# Fitting an antibody to HipA N-terminal subdomain 1

How does one antibody accommodate exposed hydrophobic side chains, bare backbone and charges of both signs? This site on a HipA N-terminal subdomain 1 domain-containing protein presents them all, spread over strands, a helix and the C-terminal tail.

Target sequence: MSEVLAVANVFMSGQLAGQLTRCKTTYTFQYDKDYISNKGIPLSYSLPLQHQTFSNDALFPYFTGLLSEGWLLDLQSKTQHIDKNDAFTLLVKNGHDLAGAITIELSNLPEKIR

Starting antibody Fv: VH: QVQLQESGPGLVKPSETLSLTCTVSGFSVTDDEQHWVRQAPGKGLEWLGVIDQDGDTGYNTPFTSRLTISVDTSKNQFSLKLSSVTAADTAVYYCARFDYWGHFHWGQGTLVTVSS VL: EIVLTQSPDFQSVTPKEKVTITCRASQSVSYNLHWYQQKPDQSPKLLIKHISSLVSGIPSRFSGSGSGTDFTLTINSLEAEDAATYYCQQTKSLPLTFGQGTKLEIK

Co-folded model of the target and the binder:
């Protein structure tokens, strides 16, 4: 199992749909159990509702399809100092400005009080 | 199933140390963050502190000098010690797991009364 | 520290009426705002997570809304069993904080 590098919550129309996880060599996506139980809309035909975690060695095509393209992607990459090939970081950094009804936000654990 | 159960003495004398243990099942105590919360009778919920998967702790400001949270990985348990207690520390104490989904799984709670 | 302020502190409500409880955060908590129900001698029970995501098994008369700093828990057509104290919680930053609570009673 690759080490977890980042975890992001994925919201569909304001509802928590699942979690997208970046590992050292893979990506995983898991639907929220309550989202499944409440019969939420699947994100994509390639991501049907199921409890079992999806795994892929690259970011799932559904998510890369949410990114900006062309000049806007170049602008985001330049102004945010993110490699335009780093789709996951661009996805999360621009998570409130994605196409469709999707919002993505890092699910970091709270910073500890000293 | 994820379960948390508090245990410890229900009565503690003033100026002594309140000591509680939370036994967890359905997950490892080192998988994520383990928290303590309390509720004085008739009052609201008060967050006390946390221990993370690396053993690093964070305490709410009023408790930084009196509170210690620790973990025992061999028993799958985490613990709270609150020193120099007074009647104001009488409360129901809850242990809780904070998972990667960003919300708590609560224990049942245990009442600790501080009285002579 | 993010302070959560609930309103009202107390409300006496006739059954079948709509109840609205508000929670205002002193700074943005993004989606990290949750609602709990607590009955006497019980641990808090999660009703709604991440503003509006209903936990399975919770009746659909409960709903949540809001964004950023202003949040609302709504009970559509109150039932007698809904008499309880309700808390909002933020999990955006430490210390984790709760609203002061809203106690609902049935007339």
């Amino acid at each position: 199992m690759s080490e977890v590098l980042a975890v992001a919550n994925v919201f569909m129309s304001g509802q928590l749909a699942g979690q997208l996880t970046r590992c050292k060599t893979t990506y995983t996506f898991q639907y929220d159990k309550d989202y499944i139980s409440n019969k939420g809309i699947p994100l994509s035909y390639s991501l049907p509702l199921q409890h079992q975690t999806f795994s892929n060695d690259a970011l799932f095509p559904y998510f890369t399809g949410l990114l900006s393209e062309g000049w806007l992607l170049d602008l985001q990459s330049k102004t945010q100092h993110i490699d335009k090939n780093d789709a996951f970081t661009l996805l999360v950094k621009n998570g409130h400005d994605l196409a469709g009804a999707i919002t993505i936000e890092l699910s970091n654990l709270p910073e500890k009080i000293r | 199933q994820v379960q948390l159960q508090e245990s410890g003495p229900g009565l503690v004398k003033p100026s002594e140390t309140l000591s509680l243990t939370c036994t967890v099942s359905g997950f490892s105590v080192t998988d994520d963050e383990q928290h303590w919360v309390r509720q004085a009778p008739g009052k609201g919920l008060e967050w006390l502190g946390v221990i993370d998967q690396d053993g690093d702790t964070g305490y709410n400001t009023p408790f930084t000098s009196r509170l210690t949270i620790s973990v025992d990985t061999s028993k799958n348990q985490f613990s709270l010690k609150l020193s120099s207690v007074t009647a104001a520390d009488t409360a129901v104490y809850y242990c809780a797991r904070f998972d990667y989904w960003g919300h708590f799984h609560w224990g049942q709670g245990t009442l600790v009364t501080v009285s002579s | 520290e993010i302070v959560l302020t609930q309103s009202p502190d107390f409300q006496s409500v006739t059954p079948k009426e709509k109840v609205t409880i508000t929670c205002r955060a002193s700074q943005s908590v993004s989606y990290n705002l949750h609602w709990y129900q607590q009955k006497p001698d019980q641990s808090p029970k999660l009703l709604i997570k991440h503003i509006s995501s209903l936990v399975s098994g919770i009746p659909s008369r409960f709903s949540g809304s809001g964004s950023g700093t202003d949040f609302t828990l709504t009970i559509n057509s109150l039932e007698a069993e809904d008499a309880a104290t309700y808390y909002c919680q933020q999990t955006k930053s430490l210390p984790l904080t709760f609203g002061q609570g809203t106690k609902l009673e049935i007339k």

All structures and binding outcomes here come from computation, and none is measured. The prefixes H: and L: mark the binder's heavy and light chains, and unprefixed residues belong to the target. Numbering is sequential along each chain. Each round alters the working design, meaning the best so far.

## Round 1: H:Thr57Trp + L:Lys49Arg + L:Leu54Tyr

Problem: H:Thr57 (CDR-H2) grazes Lys112 and Ile113, framework L:Lys49 forms salt bridges with Asp32 and Asp34, and L:Leu54 (CDR-L2) hydrogen-bonds through its backbone to Asn38. How would you characterise these replacements?

Solution: Unfavourable: predicted binding suffers greatly. No reliable pose emerges, so no single replacement can be blamed. The start remains the working design.

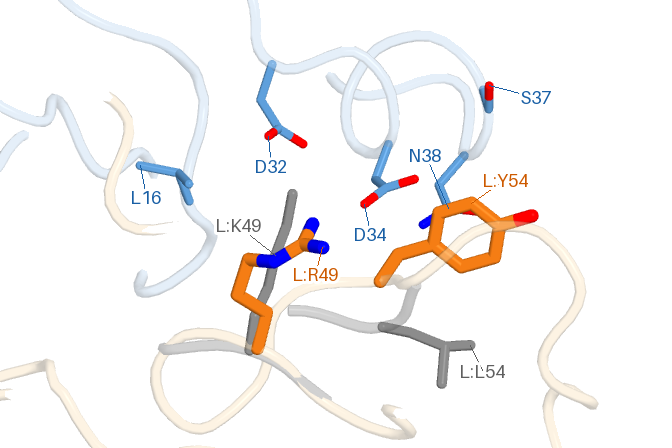
L:Leu54Tyr and L:Lys49Arg are overlaid on the earlier pose near Asp32, Asp34 and Asn38, with old side chains gray, new ones orange and target residues blue. Here and below, any dashes link polar atoms that lie close in one sampled model; the discussion ignores those that don't recur across predictions.

## Round 2: L:Lys49Tyr

Problem: L:Lys49 pairs with Asp32 and Asp34. Does tyrosine here sacrifice binding strength?

Solution: Yes, much predicted strength is sacrificed, and the pose becomes uncertain. A neutral ring probably cannot stand in for a positive charge between neighbouring carboxylates.

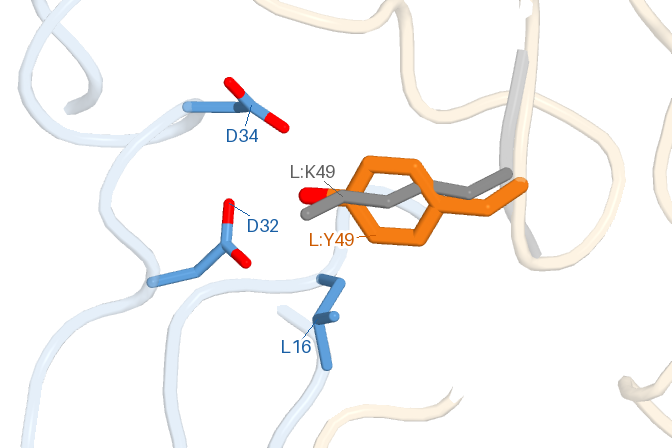
L:Lys49Tyr is overlaid on the earlier pose beside Leu16, Asp32 and Asp34.

## Round 3: L:Ser52Glu

Problem: L:Ser52 (CDR-L2) hydrogen-bonds to Gln15 and the Gly14 backbone. Is a colleague right that the glutamate variant binds more poorly?

Solution: Yes, the prediction sides with your colleague. The new contacts are unresolved, but a longer, charged side chain may fit badly so near the target's backbone.

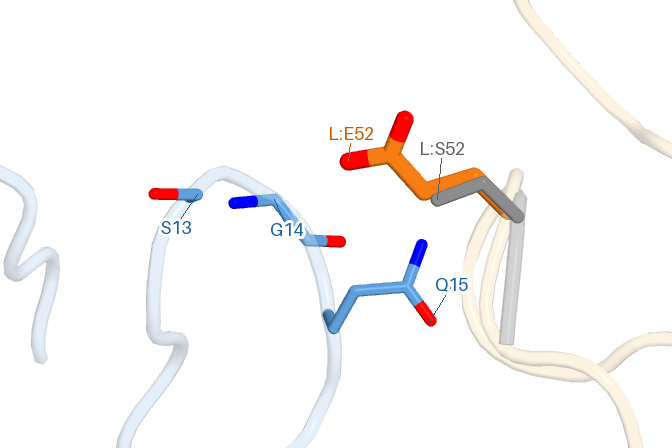
L:Ser52Glu is overlaid on the earlier pose beside Gly14 and Gln15.

## Round 4: H:Tyr100Ser + H:Trp101His + L:Tyr31Glu

Problem: In CDR-H3, H:Tyr100 rests against Leu109, its backbone bonding to Gln19 and Ser107, while H:Trp101 covers Leu16, Gly18, Gln19, Gln30 and Asp32. L:Tyr31 (CDR-L1) meets Phe11. Is this change neutral?

Solution: No, it is predicted to be very detrimental, with no dependable pose. Giving up so much aromatic surface is a plausible cause.

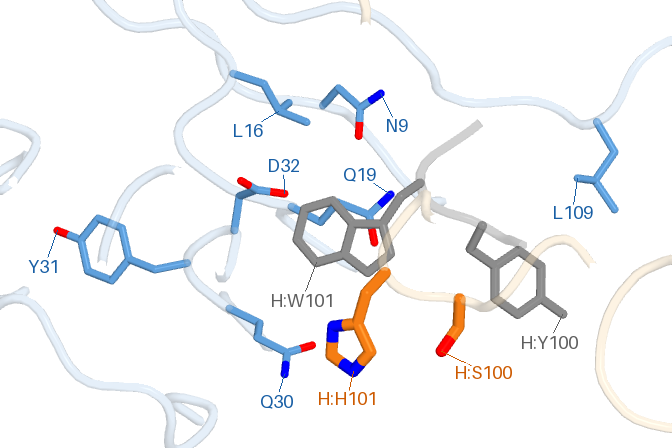
H:Trp101His and H:Tyr100Ser are overlaid on the earlier pose near Gln19, Gln30 and Leu109.

## Round 5: L:Tyr31His + L:Asn32Phe + L:Val55Ile

Problem: In CDR-L1, L:Tyr31 touches Phe11 and L:Asn32 has no steady partner. L:Val55 (CDR-L2) brushes Asp34. Would these replacements hurt how the binder sticks?

Solution: No, they are predicted to help, and all three enter the working design. L:His31 keeps Phe11 and hydrogen-bonds to Glu105, L:Phe32 lies against Ser107 and Asn108, and L:Ile55 still only brushes Asp34. Elsewhere, the L:Lys92 backbone gains a bond to Asn108, while H:Trp101 loses Leu16. The added CDR-L1 contacts may explain the gain, though no replacement is tested alone.

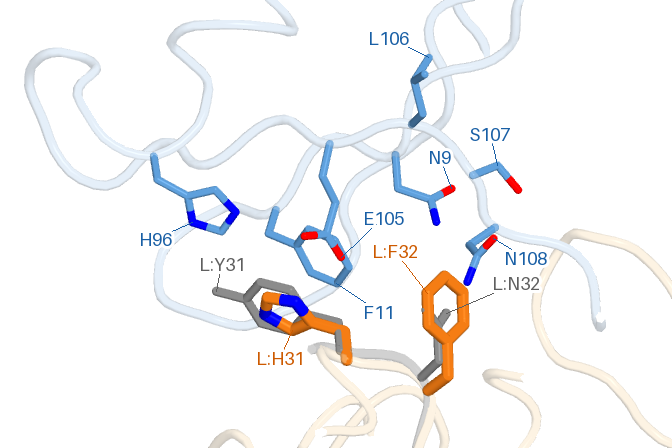
L:Tyr31His and L:Asn32Phe appear with Phe11, Glu105, Ser107 and Asn108.

## Round 6: H:Trp101Leu + H:Gly102Ser + L:Phe32Asp

Problem: H:Trp101 now spans Gly18, Gln19, Gln30, Tyr31 and Asp32, neighbouring H:Gly102 lacks a steady contact, and L:Phe32 meets Ser107 and Asn108. How would you characterise the effect?

Solution: Unfavourable: modelled binding suffers. H:Leu101 reaches only Gln19, neither H:Ser102 nor L:Asp32 engages the target, and L:Lys92 loses its bond to Asn108. Reduced packing in both chains is the likely cost.

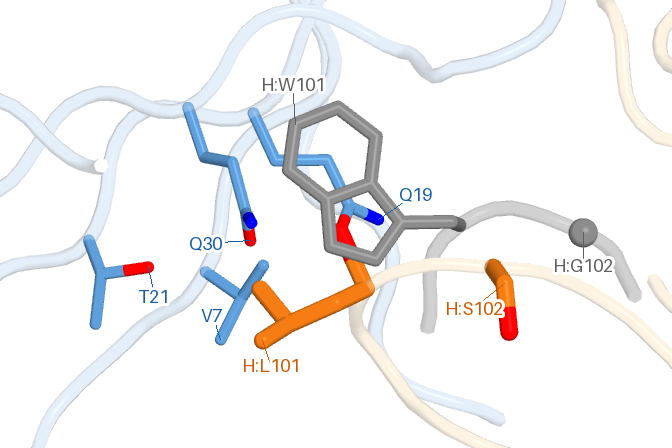
H:Trp101Leu and H:Gly102Ser appear near Gln19 and Gln30, with the old binder overlaid on the new pose.

## Round 7: L:Ser52Ala

Problem: The L:Ser52 hydroxyl bonds to Gly14 and Gln15. Does alanine sacrifice binding strength?

Solution: No, computed strength improves, and alanine joins the working design. Only its backbone bond to Gln15 remains, so the contacts do not explain the gain. Taken with the glutamate result, this suggests that smallness matters more here than polarity.

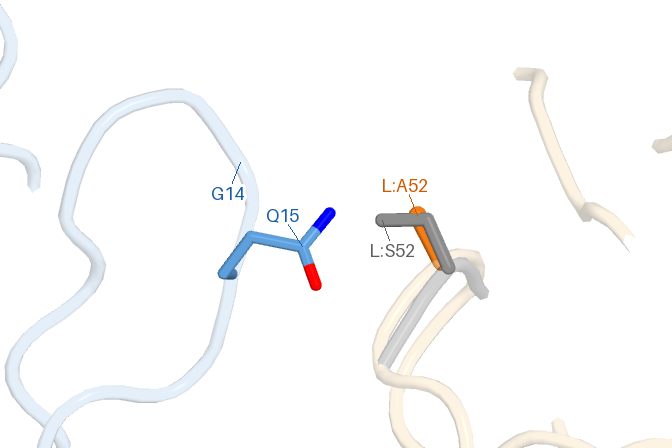
L:Ser52Ala appears beside Gly14 and Gln15.

## Round 8: L:Lys49Tyr

Problem: In the updated working design, L:Lys49 still bridges Asp32 and Asp34. Your colleague expects tyrosine to bind more poorly in this setting. Do you agree?

Solution: Your colleague is right: predicted binding is far poorer, again without a trustworthy pose. The intervening gains apparently cannot compensate for the missing charge.

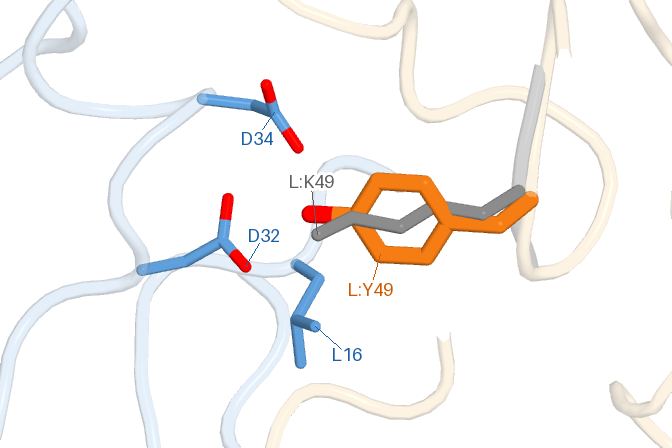
L:Lys49Tyr is overlaid on the working design's pose near Asp32 and Asp34.

## Round 9: H:Gln53Ile + H:Trp101Tyr + L:Ser56His

Problem: H:Gln53 (CDR-H2) grazes Pro110, H:Trp101 covers the patch around Gln19 and Gln30, and L:Ser56 (CDR-L2) sits against Asp34, bonding through its backbone. Is this change neutral?

Solution: No, it is computed to be highly detrimental. H:Ile53 finds no steady partner, H:Tyr101 retains only Gln19, and H:Tyr100 loses Leu109. L:His56 keeps the backbone bond and leans on Ser37. Thinner CDR-H3 packing probably contributes.

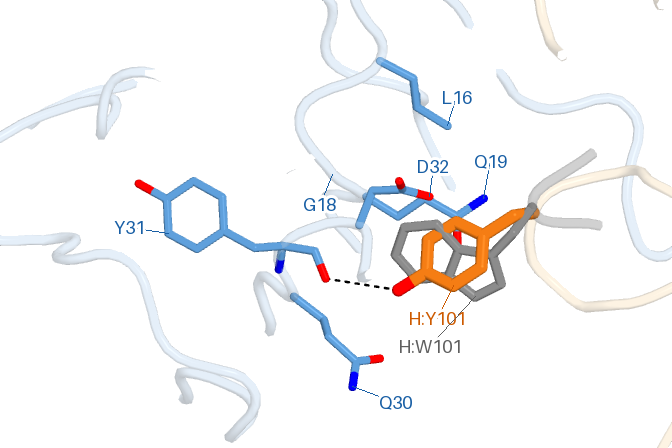
H:Trp101Tyr appears with Gly18, Gln19, Gln30 and Tyr31.

## Round 10: H:Trp101Phe + L:His31Arg + L:Phe32Asn

Problem: H:Trp101 covers the Gln19 patch, L:His31 contacts Phe11 and Glu105, and L:Phe32 meets Ser107 and Asn108. Would these replacements hurt?

Solution: Yes, they are predicted to hurt badly. H:Phe101 misses Gly18 and Tyr31, and L:Asn32 disengages. L:Arg31 keeps its packing but hydrogen-bonds to the Gly14 backbone instead of Glu105. Each may share in the loss.

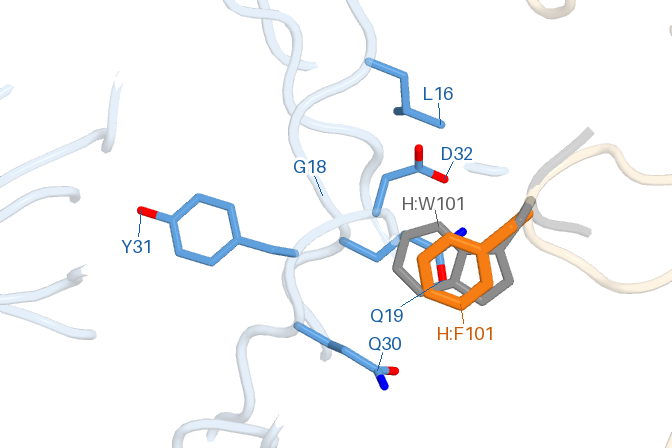
H:Trp101Phe appears with Gln19, Gln30 and Asp32.

## Round 11: L:Leu94Phe

Problem: In the working design, L:Leu94 (CDR-L3) lies against Arg114 at the target's tail. How would you characterise phenylalanine here?

Solution: Neutral: predicted binding is essentially unaltered, and leucine stays. The ring meets Ile113 instead, seemingly trading one contact for a comparable one.

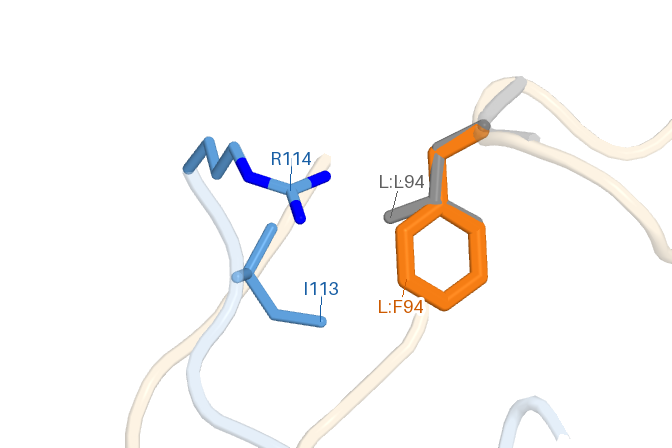
L:Leu94Phe appears beside Ile113 and Arg114.

## Round 12: H:Glu33Val + L:Thr91Asn + L:Lys92His

Problem: H:Glu33 (CDR-H1) forms a salt bridge with Arg114. In CDR-L3, the L:Thr91 backbone bonds to Asn108, and L:Lys92 skims Asn108 and Arg114. Do these replacements sacrifice strength?

Solution: Yes, the predicted sacrifice is large. H:Val33 merely skims the tail, L:Asn91 meets Leu109, and L:His92 takes over the backbone bond to Asn108. H:Val50 gains Ile113 and H:Gln53 bonds to the Glu111 backbone, but the lost salt bridge may outweigh these additions.

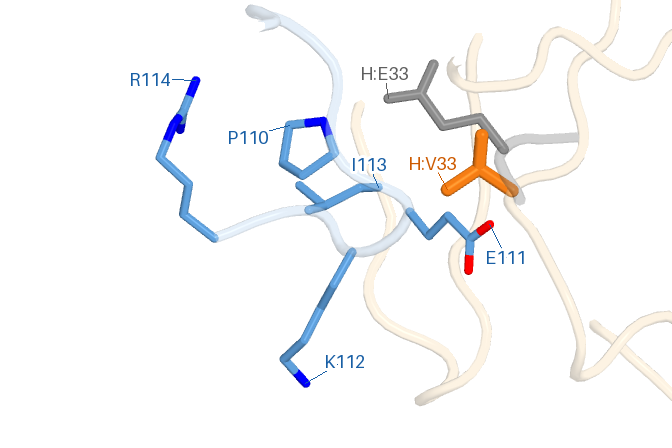
H:Glu33Val appears beside the tail from Pro110 to Arg114.

## Round 13: L:Lys49Ala + L:Lys92Arg + L:Leu94Tyr

Problem: L:Lys49 pairs with Asp32 and Asp34, L:Lys92 skims Asn108 and Arg114, and L:Leu94 touches Arg114. Is your colleague right to expect poorer binding?

Solution: Yes, modelled binding is much poorer, and no pose is credible. As with tyrosine, removing the charge of L:Lys49 is the leading suspect.

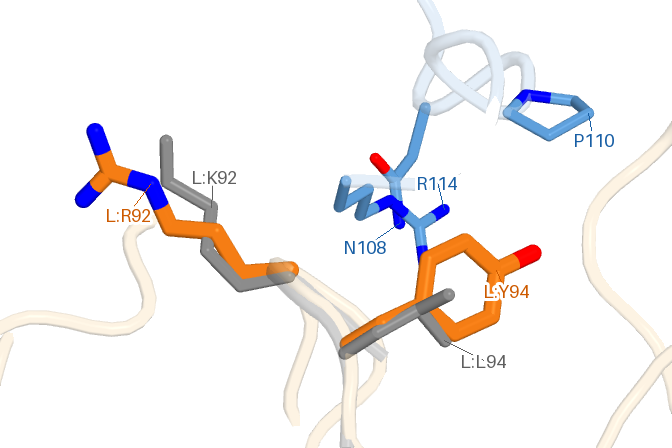
L:Leu94Tyr and L:Lys92Arg are overlaid on the earlier pose near Asn108, Pro110 and Arg114.

## Round 14: L:Ser53His

Problem: L:Ser53 (CDR-L2) hydrogen-bonds to the Leu16 backbone. Is histidine a neutral change?

Solution: No, it is predicted to be severely detrimental, and the binder cannot be placed reliably. A ring probably cannot approach the strand as a small hydroxyl does.

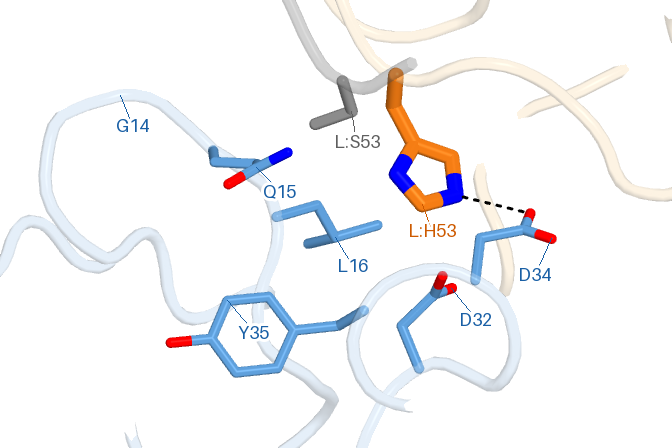
L:Ser53His appears with Gln15, Leu16 and Asp34.

## Round 15: H:Gln53Met + H:Trp101Lys + L:Lys49His

Problem: H:Gln53 grazes Pro110, H:Trp101 covers the Gln19 patch, and L:Lys49 bridges Asp32 and Asp34. Would these replacements hurt?

Solution: Yes, they are expected to hurt greatly. H:Met53 grazes Leu109, while H:Lys101 touches Gln19 and bonds to Gln30. L:His49 meets Leu16 and hydrogen-bonds to Asp34. H:Asp52 gains Lys112 and L:His50 gains Leu16, presumably too little to repay the lost salt bridges and ring surface.

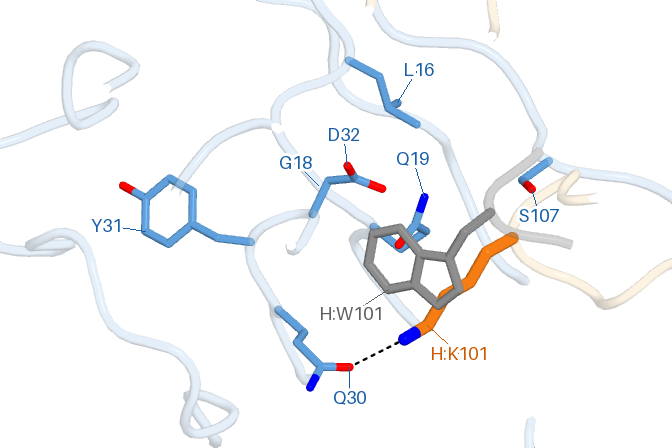
H:Trp101Lys appears with Gln19, Gln30 and Asp32.

## Round 16: L:Lys49Ile + L:Leu94Asp + L:Leu96Tyr

Problem: L:Lys49 pairs with Asp32 and Asp34. In CDR-L3, L:Leu94 rests on Arg114, which L:Leu96 just reaches. How would you characterise the effect?

Solution: Unfavourable: computed binding suffers heavily, leaving no convincing pose. Isoleucine cannot balance the aspartates' charge, which may account for much of the loss.

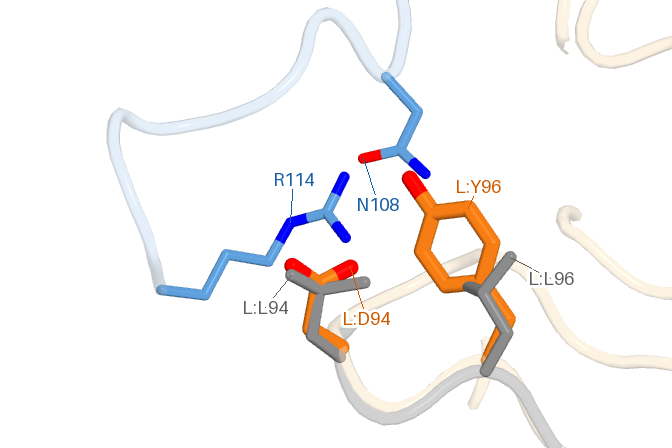
L:Leu94Asp and L:Leu96Tyr are overlaid on the earlier pose near Asn108 and Arg114.

## Round 17: H:Asp56Lys

Problem: H:Asp56 (CDR-H2) lies against Ile113. Does reversing its charge sacrifice binding strength?

Solution: No, predicted strength is roughly preserved, and the working design keeps aspartate. Lysine only brushes Lys112 and Ile113, suggesting a peripheral position.

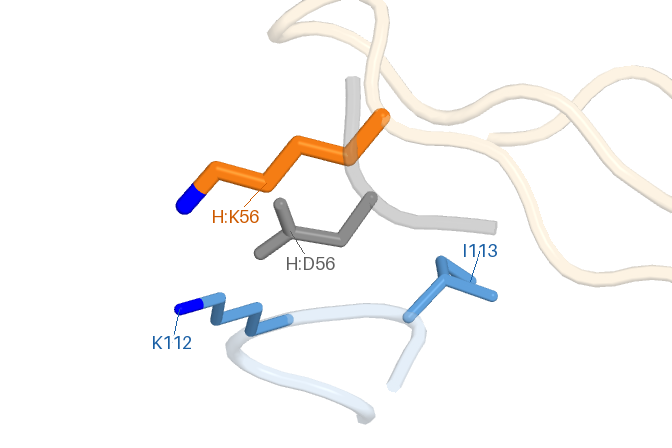
H:Asp56Lys appears beside Lys112 and Ile113.

## What this target wants from a binder

The best design of the series carries L:Tyr31His + L:Asn32Phe + L:Ser52Ala + L:Val55Ile. Its predicted binding is far better than the start's, and its interface is modelled with moderate confidence.

Final sequence: VH: QVQLQESGPGLVKPSETLSLTCTVSGFSVTDDEQHWVRQAPGKGLEWLGVIDQDGDTGYNTPFTSRLTISVDTSKNQFSLKLSSVTAADTAVYYCARFDYWGHFHWGQGTLVTVSS VL: EIVLTQSPDFQSVTPKEKVTITCRASQSVSHFLHWYQQKPDQSPKLLIKHIASLISGIPSRFSGSGSGTDFTLTINSLEAEDAATYYCQQTKSLPLTFGQGTKLEIK

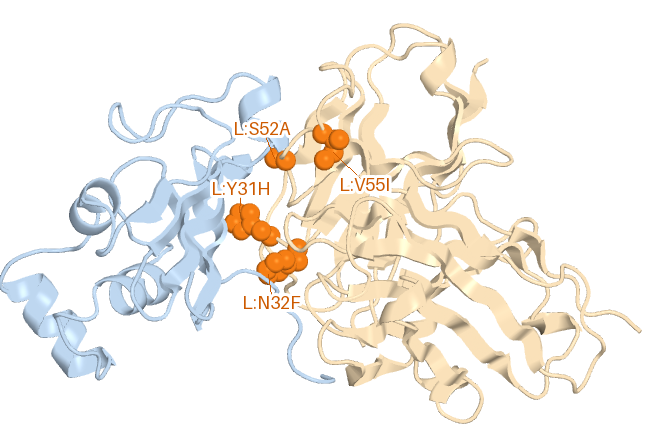
The final complex shows the target in pale blue and the binder in pale orange, with side chains that differ from the start as orange spheres.

The clearest lessons come from single replacements. The predictions favour L:Lys49 facing Asp32 and Asp34, the small hydroxyl of L:Ser53 against the Leu16 backbone, and compact L:Ala52 beside Gln15. Every variant lacking L:Lys49 fares far worse, including a combination with arginine, so charge alone may not suffice.

With less certainty, since the evidence comes from combinations, they favour the broad ring of H:Trp101 over Gln19 and Gln30, a hydrogen-bonding ring at L:His31, aromatic packing from L:Phe32, and acidic H:Glu33 opposite Arg114. Near the tail, L:Leu94Phe and H:Asp56Lys are tolerated without benefit.

The predictions argue against neutralising L:Lys49, shrinking H:Trp101, or putting bulky or charged side chains where L:Ala52 and L:Ser53 approach the target's backbone.